The binder covers a largely helical patch of its target, a DUF3788 domain-containing protein, where a short loop leads into a helix bearing both oily and charged side chains. The binder is a nanobody, with three variable loops called CDR1, CDR2 and CDR3. Every structure and every change in binding described here comes from a computer's assessment of predicted interfaces, not from experiment.

Target sequence: MPYERIISKEHRPSNENILKTIGDITYWLELRQYLESSYDFTPELIDGGKHGWAIRYRRSGKTLCNLIPEKGAFTVLIVLGKKEAEKALSIMDQLNANVRQLLDNAKQLHDGRWLWIRVRKQGDVKSIKELLKIKRKPKKAE

Starting nanobody: QVQLVETGGGLVQPGGSLRLSCTASGFTISHLKMTWYRQAPGKQRELVAVISPSGGSTNYTDSVRGRFTISRDNTKNMVYLQMNSLKPEDTAVYYCNVPVLDSWGQGTQVTVSS

A model of the two together, with the target as the first chain:
């Protein structure tokens, strides 16, 4: 099992449990700081069922992303609608190799492309920020 | 183990200077905005200074602007607060933090007495 997520149906995890599960929280903190400073969202801890507990950034019925803690890492789920996916493909040269491959390999479903980006390096973080800008223009420059 | 440790506080006369240091361990600060806060007895914790990840942008609360300077050394995983022209009103426990981190260190006491 390469990705061990938090799957407790009876108990929502504490923030401390989330951070301990992730371990090296450098990229977790960077992305959360970016999301909370650049967008007007209240993060919400949700039970993702078989996909594990996640922090969802959502406003007015529109979801930017989910952050999914995993043992030793985390995954960012970004769902791109048709026009968002076309825009993402037009900026492929601004995405790192890992995220480009995920975008190329993602199936075009009726509700969009689902990008499951496991964050392992700074390039993943930078690419995620570019994809988020496609979904919603930030209110404050970093 | 995730930790922020503040040092450099002490007792100083009005008009004096102190340099505070903050050492982060368990995570890397080089891509994070870092903040100094202070809390005087019986008051709420207040923001003092903010520094961008690169150190190229800083901001200060009005009561310290021109007297305090926030800086960072990303190679040492450290943040600093140079405090000049200290006033009794600056007496407080000083903390460094990242706002999305749920815990605070012990802080470092600064006492400015006439």
């Amino acid at each position: 099992m390469p990705y061990e997520r938090i799957i407790s149906k009876e108990h929502r995890p504490s923030n401390e449990n989330i951070l301990k599960t992730i371990g090296d929280i450098t990229y977790w903190l960077e992305l959360r700081q970016y999301l909370e400073s650049s967008y007007d969202f209240t993060p919400e801890l949700i039970d993702g069922g078989k996909h594990g507990w996640a922090i969802r950034y959502r406003r007015s019925g529109k979801t930017l992303c989910n952050l999914i803690p995993e043992k030793g890492a985390f995954t960012v789920l970004i769902v791109l609608g048709k026009k968002e996916a076309e825009k993402a493909l037009s900026i492929m040269d601004q995405l790192n190799a890992n995220v480009r491959q995920l975008l190329d390999n993602a199936k075009q479903l009726h509700d969009g492309r689902w990008l499951w980006i496991r964050v392992r390096k700074q390039g993943d973080v930078k690419s995620i920020k570019e994809l988020l800008k496609i979904k919603r223009k930030p209110k404050k420059a970093e | 183990q995730v930790q922020l440790v503040e040092t450099g506080g002490g007792l100083v006369q009005p008009g004096g200077s102190l340099r505070l240091s903050c050492t982060a361990s368990g995570f890397t600060i080089s891509h994070l905005k870092m903040t100094w806060y202070r809390q005087a007895p019986g008051k709420q914790r207040e923001l003092v200074a903010v520094i961008s990840p690169s150190g190229g942008s800083t901001n200060y609360t009005d009561s310290v602007r021109g007297r305090f300077t926030i800086s960072r050394d990303n190679t040492k995983n450290m943040v600093y607060l140079q405090m000049n022209s200290l006033k009794p009103e600056d007496t407080a426990v000083y903390y460094c933090n990242v706002p999305v981190l749920d815990s605070w260190g012990q802080g470092t006491q600064v006492t400015v007495s006439s």

Numbering runs sequentially along each chain, with no antibody scheme. At the start, the nanobody's Phe27, Leu32 and Val100 gather around target Leu29, while its framework Val2 rests on target Ile25. Binder His31 lies against target Glu30 and hydrogen bonds to Gln122. Binder Thr28 and Lys33 make backbone hydrogen bonds to target Thr26 and Gln33, respectively, and Lys33 also pairs with target Glu142. Each mutant is built on the current lead, the best design so far, and compared with it.

The first mutant changes phenylalanine 27 to glycine in CDR1 and is predicted to destabilize the complex greatly. The ring lay against target Leu29, and without it no reliable pose emerges. Glycine removes a nonpolar surface and loosens the backbone, and either could contribute.

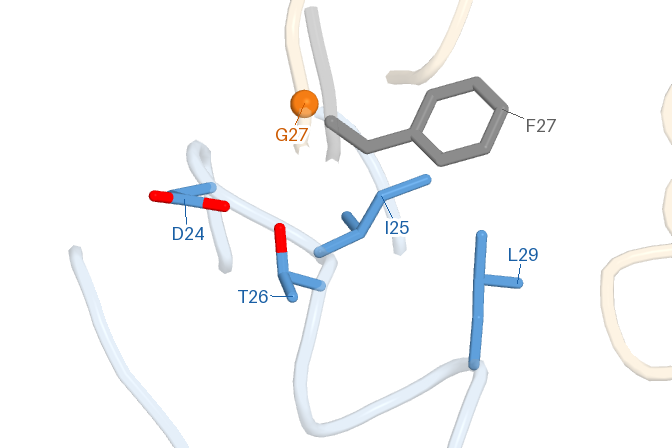
Phenylalanine 27 to glycine, overlaid on the earlier pose near target Ile25 and Leu29, with the old side chain gray, the new residue orange and the target blue. These views use one predicted model apiece and draw its polar contacts as dashes; the text goes by what most predictions agree on, which may be fewer bonds.

Pairing phenylalanine 27 to histidine with aspartate 102 to arginine in CDR3 is predicted to destabilize the complex severely. No dependable placement is found. Histidine offers target Leu29 a smaller, more polar ring, while arginine reverses a charge that only grazed target Asn15; their effects cannot be separated.

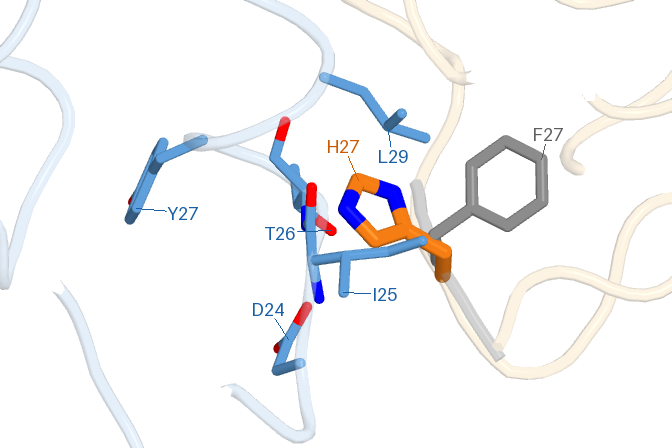
Phenylalanine 27 to histidine, overlaid on the earlier pose near target Ile25, Thr26 and Leu29.

Serine 52 to asparagine in CDR2, together with aspartate 102 to asparagine, is predicted to stabilize the complex. Position 52 has no consistent target contact before or after, and position 102 still just brushes target Asn15. Binder Phe27 gains packing against target Ile25, but the contacts do not show which substitution helps. Both are carried into the new lead.

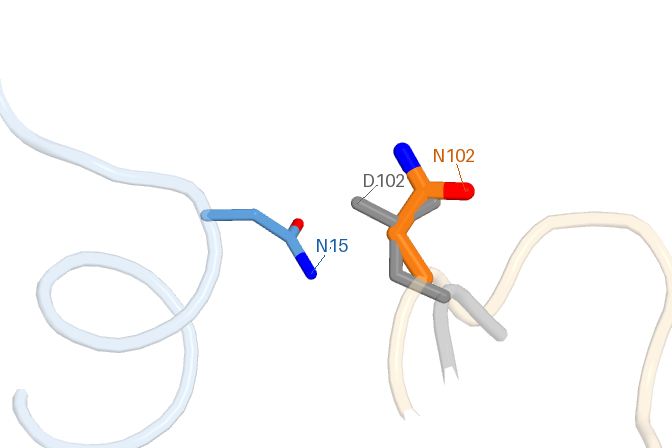
Aspartate 102 to asparagine, with target Asn15.

A mutant combining leucine 32 to glutamate in CDR1 and proline 99 to serine in CDR3 is predicted to destabilize the complex sharply. The leucine sat against target Leu29 and Glu30, the proline skimmed Gln33, and the pose now becomes uncertain. A carboxylate would plausibly suit neither an oily neighbor nor an acidic one, though losing proline's rigidity may also matter.

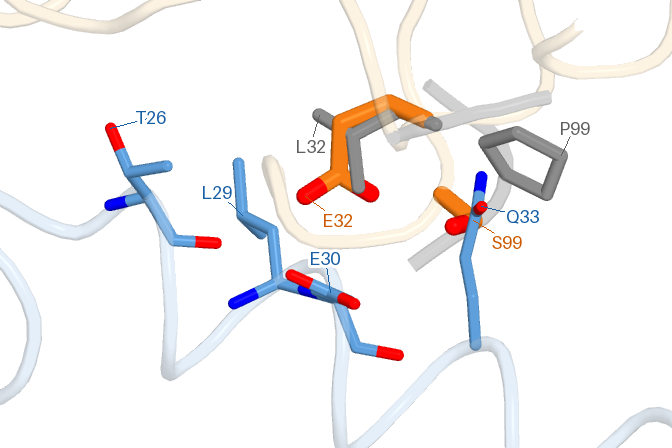
Leucine 32 to glutamate and proline 99 to serine, overlaid on the earlier pose near target Leu29, Glu30 and Gln33.

With phenylalanine 27 to isoleucine and histidine 31 to lysine, both in CDR1, the prediction is a destabilized complex. The ring covered target Ile25, Thr26 and Leu29, whereas isoleucine only skims the first two. Lysine keeps histidine's packing on target Glu30 and Gln122. The shorter reach at position 27 is the likelier cause, although it is not isolated.

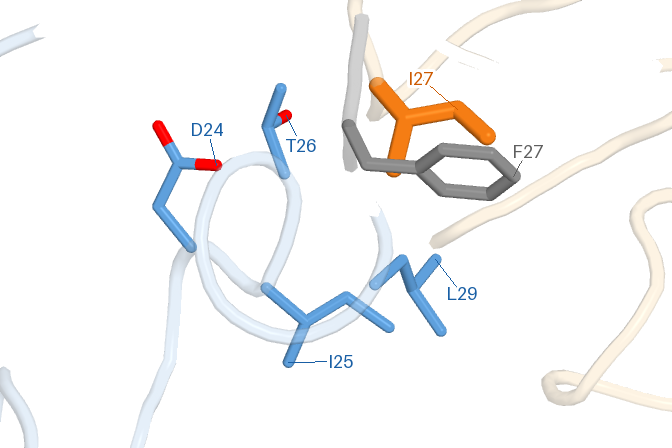
Phenylalanine 27 to isoleucine, with target Ile25, Thr26 and Leu29.

Changing serine 57 to lysine in CDR2 is predicted to leave the stability of the complex about the same. Neither side chain holds a lasting contact with the target, so the added charge apparently finds no partner. The lead keeps serine.

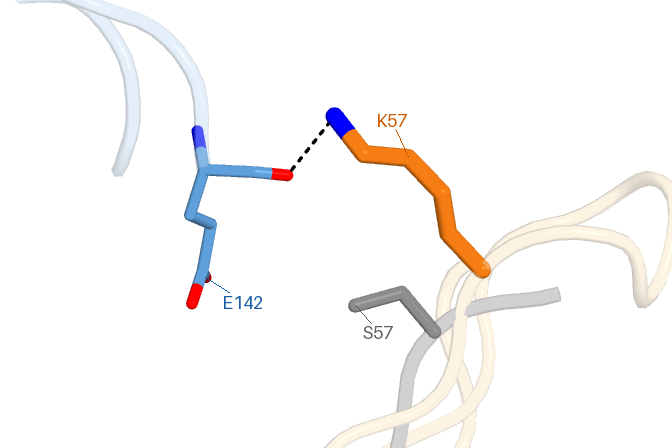
Serine 57 to lysine, with target Glu142.

Asparagine 102 to glutamate is predicted to stabilize the complex. Where asparagine barely reached target Asn15, glutamate packs against it and forms a salt bridge with target Arg32. The original aspartate had the same charge but no such bridge, suggesting that the extra methylene supplies the necessary reach. This mutant becomes the current lead.

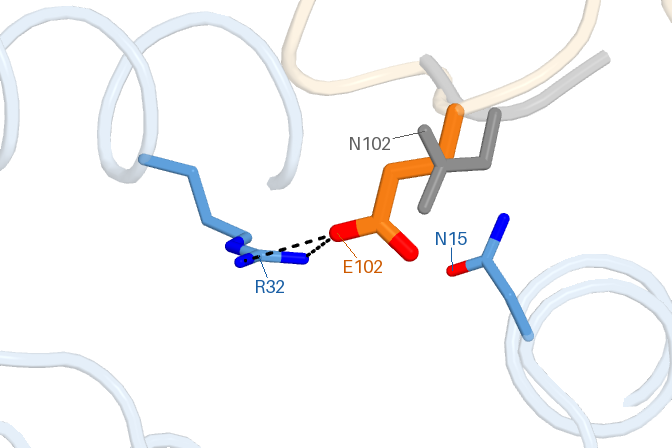
Asparagine 102 to glutamate, with target Asn15 and Arg32.

Substituting phenylalanine 27 to tyrosine and lysine 33 to serine, both in CDR1, is predicted to destabilize the complex substantially. The ring contacted target Ile25 and Leu29, and the lysine made a backbone hydrogen bond to Gln33; the mutant has no trustworthy pose. Tyrosine's hydroxyl may sit poorly among nonpolar neighbors, but the serine could share responsibility.

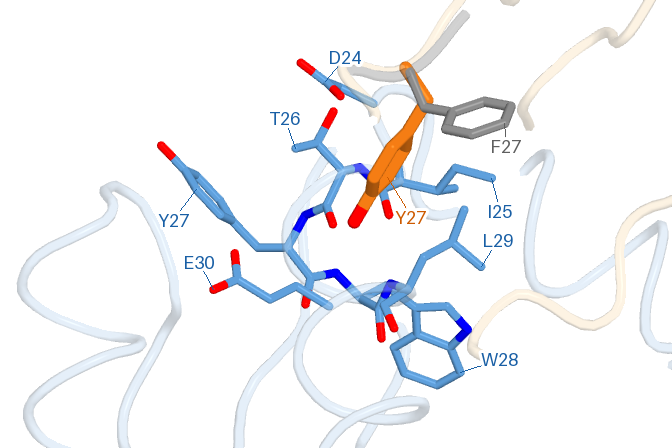
Phenylalanine 27 to tyrosine, overlaid on the earlier pose near target Ile25, Trp28 and Leu29.

Leucine 32 to tyrosine plus lysine 33 to leucine is predicted to destabilize the complex heavily. In the lead, binder Leu32 nestles against target Leu29, Glu30 and Gln33, beside the backbone bond from binder Lys33. The mutant cannot be placed with confidence. Crowding by the larger ring is one possibility, and loss of the lysine another.

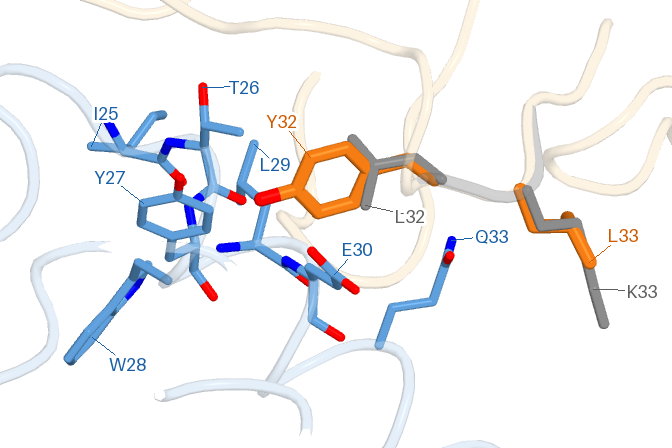
Leucine 32 to tyrosine and lysine 33 to leucine, overlaid on the earlier pose near target Leu29, Glu30 and Gln33.

For glycine 26 to leucine in CDR1 with leucine 101 to tyrosine in CDR3, the model predicts a large destabilization. Glycine grazed target Gly23, Asp24 and Ile25; leucine grazes only Asp24. Tyrosine keeps contact with target Leu29 and adds Leu19 and Ile25, but position 101 loses its backbone hydrogen bond to Asn15.

Elsewhere, binder Pro99 gains a backbone bond to target Gln33, but binder Val2 leaves target Ile25, binder Val100 leaves target Leu29, and the salt bridge from binder Glu102 breaks. Added bulk seems to win local contacts by displacing its neighbors.

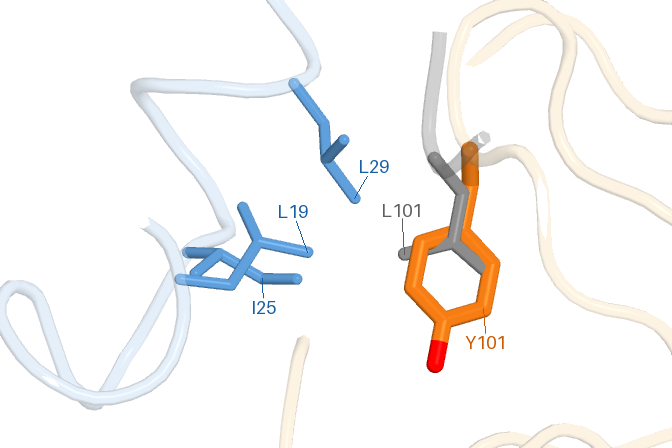
Leucine 101 to tyrosine, with target Leu19, Ile25 and Leu29.

On its own, phenylalanine 27 to tryptophan is predicted to destabilize the complex markedly. No convincing pose replaces the one in which phenylalanine met target Ile25 and Leu29. Taken with the other substitutions here, this suggests a site fitted to the size and shape of a plain phenyl ring.

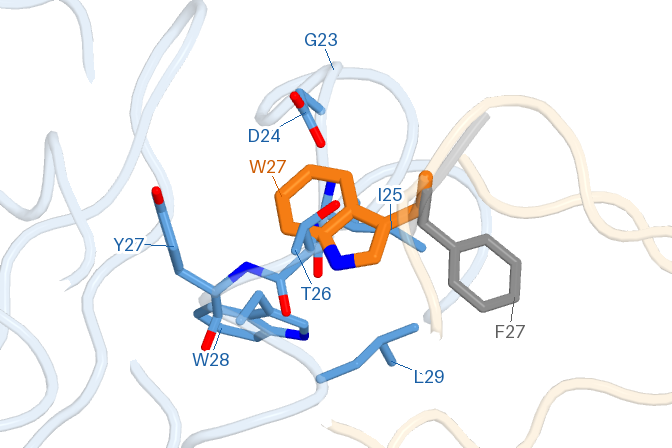
Phenylalanine 27 to tryptophan, overlaid on the earlier pose near target Ile25, Trp28 and Leu29.

Histidine 31 to glutamate is predicted to destabilize the complex. Histidine packed against target Glu30 and Gln122 and hydrogen bonded to the latter. Glutamate loses Gln122 and brings its negative charge close to Glu30, so repulsion probably compounds the missing contact.

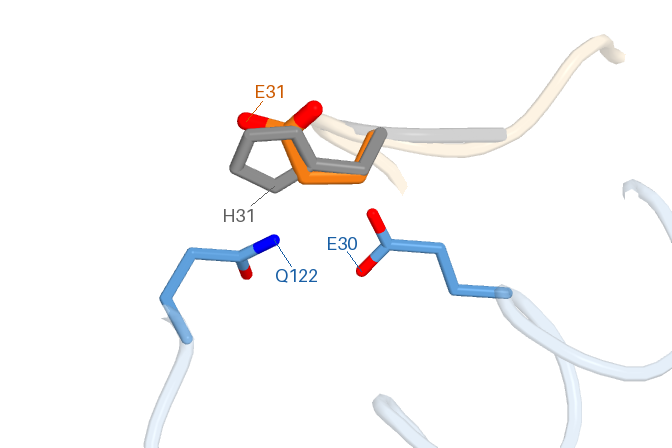
Histidine 31 to glutamate, with target Glu30 and Gln122.

Destabilization is also the prediction for glycine 26 to asparagine. Like leucine before it, asparagine retains only a glancing contact with target Asp24, giving up Gly23 and Ile25. Since an oily and a polar side chain behave alike here, the loop may rely on glycine's small size or backbone freedom.

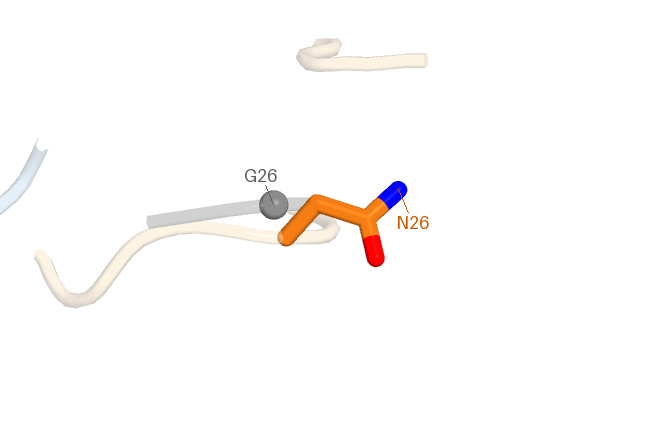
Glycine 26 to asparagine, with no target residue near enough to draw.

Together, leucine 32 to isoleucine and glutamate 102 to lysine are predicted to destabilize the complex. Isoleucine, branched closer to the backbone, keeps target Leu29 and Glu30 but misses Gln33. Lysine barely meets target Asn15 and cannot pair with the positive Arg32. Either loss could account for the result.

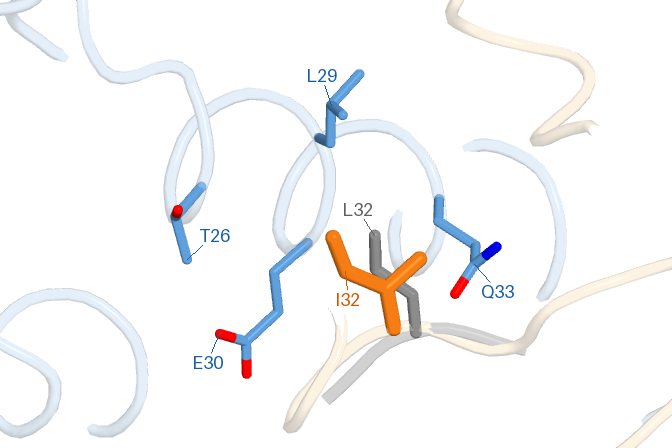
Leucine 32 to isoleucine, with target Leu29, Glu30 and Gln33.

Proline 99 to lysine with valine 100 to phenylalanine, both in CDR3, is predicted to stabilize the complex. Proline had no stable contact in the lead, while lysine lightly touches target Leu29, Gln33 and Glu36. Valine packed on target Leu29, Arg32 and Gln33; phenylalanine trades Leu29 for Glu36 and adds a backbone hydrogen bond to Asn15.

Binder Leu101 loses its packing on target Leu29, and binder Glu102 loses its salt bridge. Broader coverage of the helix may outweigh these costs, though neither substitution can be credited alone. Both enter the current lead.

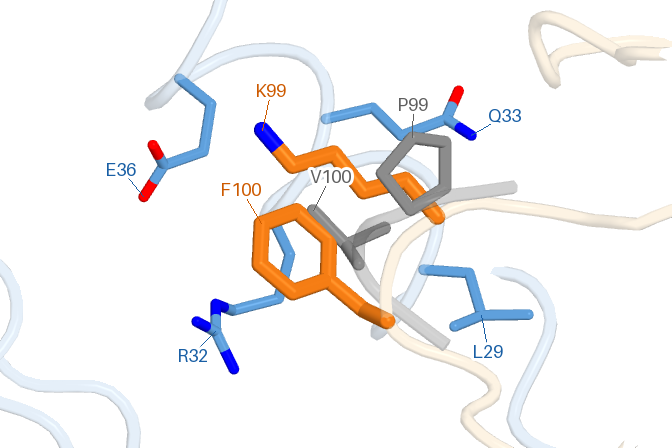
Valine 100 to phenylalanine and proline 99 to lysine, with target Leu29, Arg32, Gln33 and Glu36.

Leucine 32 to aspartate, combined with threonine 28 to glutamate in CDR1, is predicted to destabilize the complex profoundly. The leucine touched target Leu29, Glu30 and Gln33, and the threonine made a backbone hydrogen bond to Thr26. No pose is now well supported, perhaps because two new acids approach a surface already carrying Glu30.

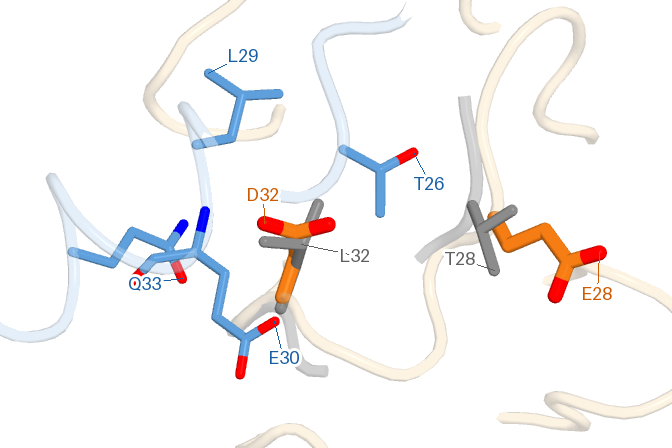
Leucine 32 to aspartate and threonine 28 to glutamate, overlaid on the earlier pose near target Thr26, Leu29 and Glu30.

Changing leucine 101 to glutamate is predicted to destabilize the complex greatly. Leucine lightly touched target Asn15, Leu19, Ile25 and Leu29, whereas glutamate holds no contact. Binder Phe100 and Glu102 both let go of target Asn15, and binder Leu32 leaves target Gln33. As with tyrosine, the disturbance spreads, suggesting that leucine helps seat CDR3 against this mostly oily patch.

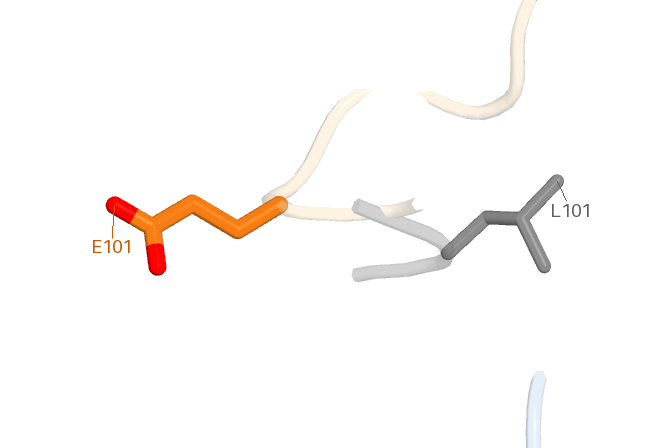
Leucine 101 to glutamate, with the old binder overlaid on the new pose and no target residue near enough to draw.

The best design overall carries serine 52 to asparagine, proline 99 to lysine, valine 100 to phenylalanine and aspartate 102 to glutamate. Its interface is modelled with confidence, and it is predicted to form a far more stable complex than the starting nanobody.

Final nanobody: QVQLVETGGGLVQPGGSLRLSCTASGFTISHLKMTWYRQAPGKQRELVAVINPSGGSTNYTDSVRGRFTISRDNTKNMVYLQMNSLKPEDTAVYYCNVKFLESWGQGTQVTVSS

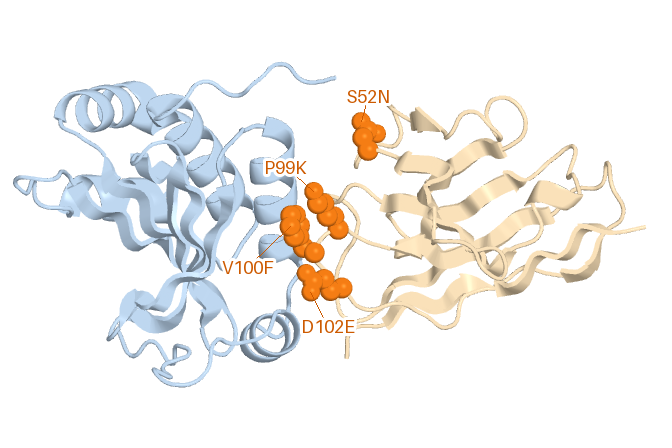
The final complex, with the target pale blue, the binder pale orange and side chains that differ from the start as orange spheres.

For this target, the predictions favor nonpolar cover of well-matched size over Ile25 and Leu29, supplied by the binder's Val2, Phe27 and Leu32, with Leu101 alongside. They favor glycine at binder position 26, histidine at 31 facing target Glu30 and Gln122, and retaining the backbone bonds of binder Thr28 and Lys33. In CDR3, they favor the pair Lys99 and Phe100 along target Arg32, Gln33 and Glu36, and a glutamate at 102 that reaches target Asn15, even without its salt bridge. They weigh against shrinking or enlarging the ring at binder position 27, adding a side chain at 26, and placing acids at 31 or 101. Acid at 32 and extra bulk at 32 or 101 also look unfavorable, though these appear only alongside other substitutions.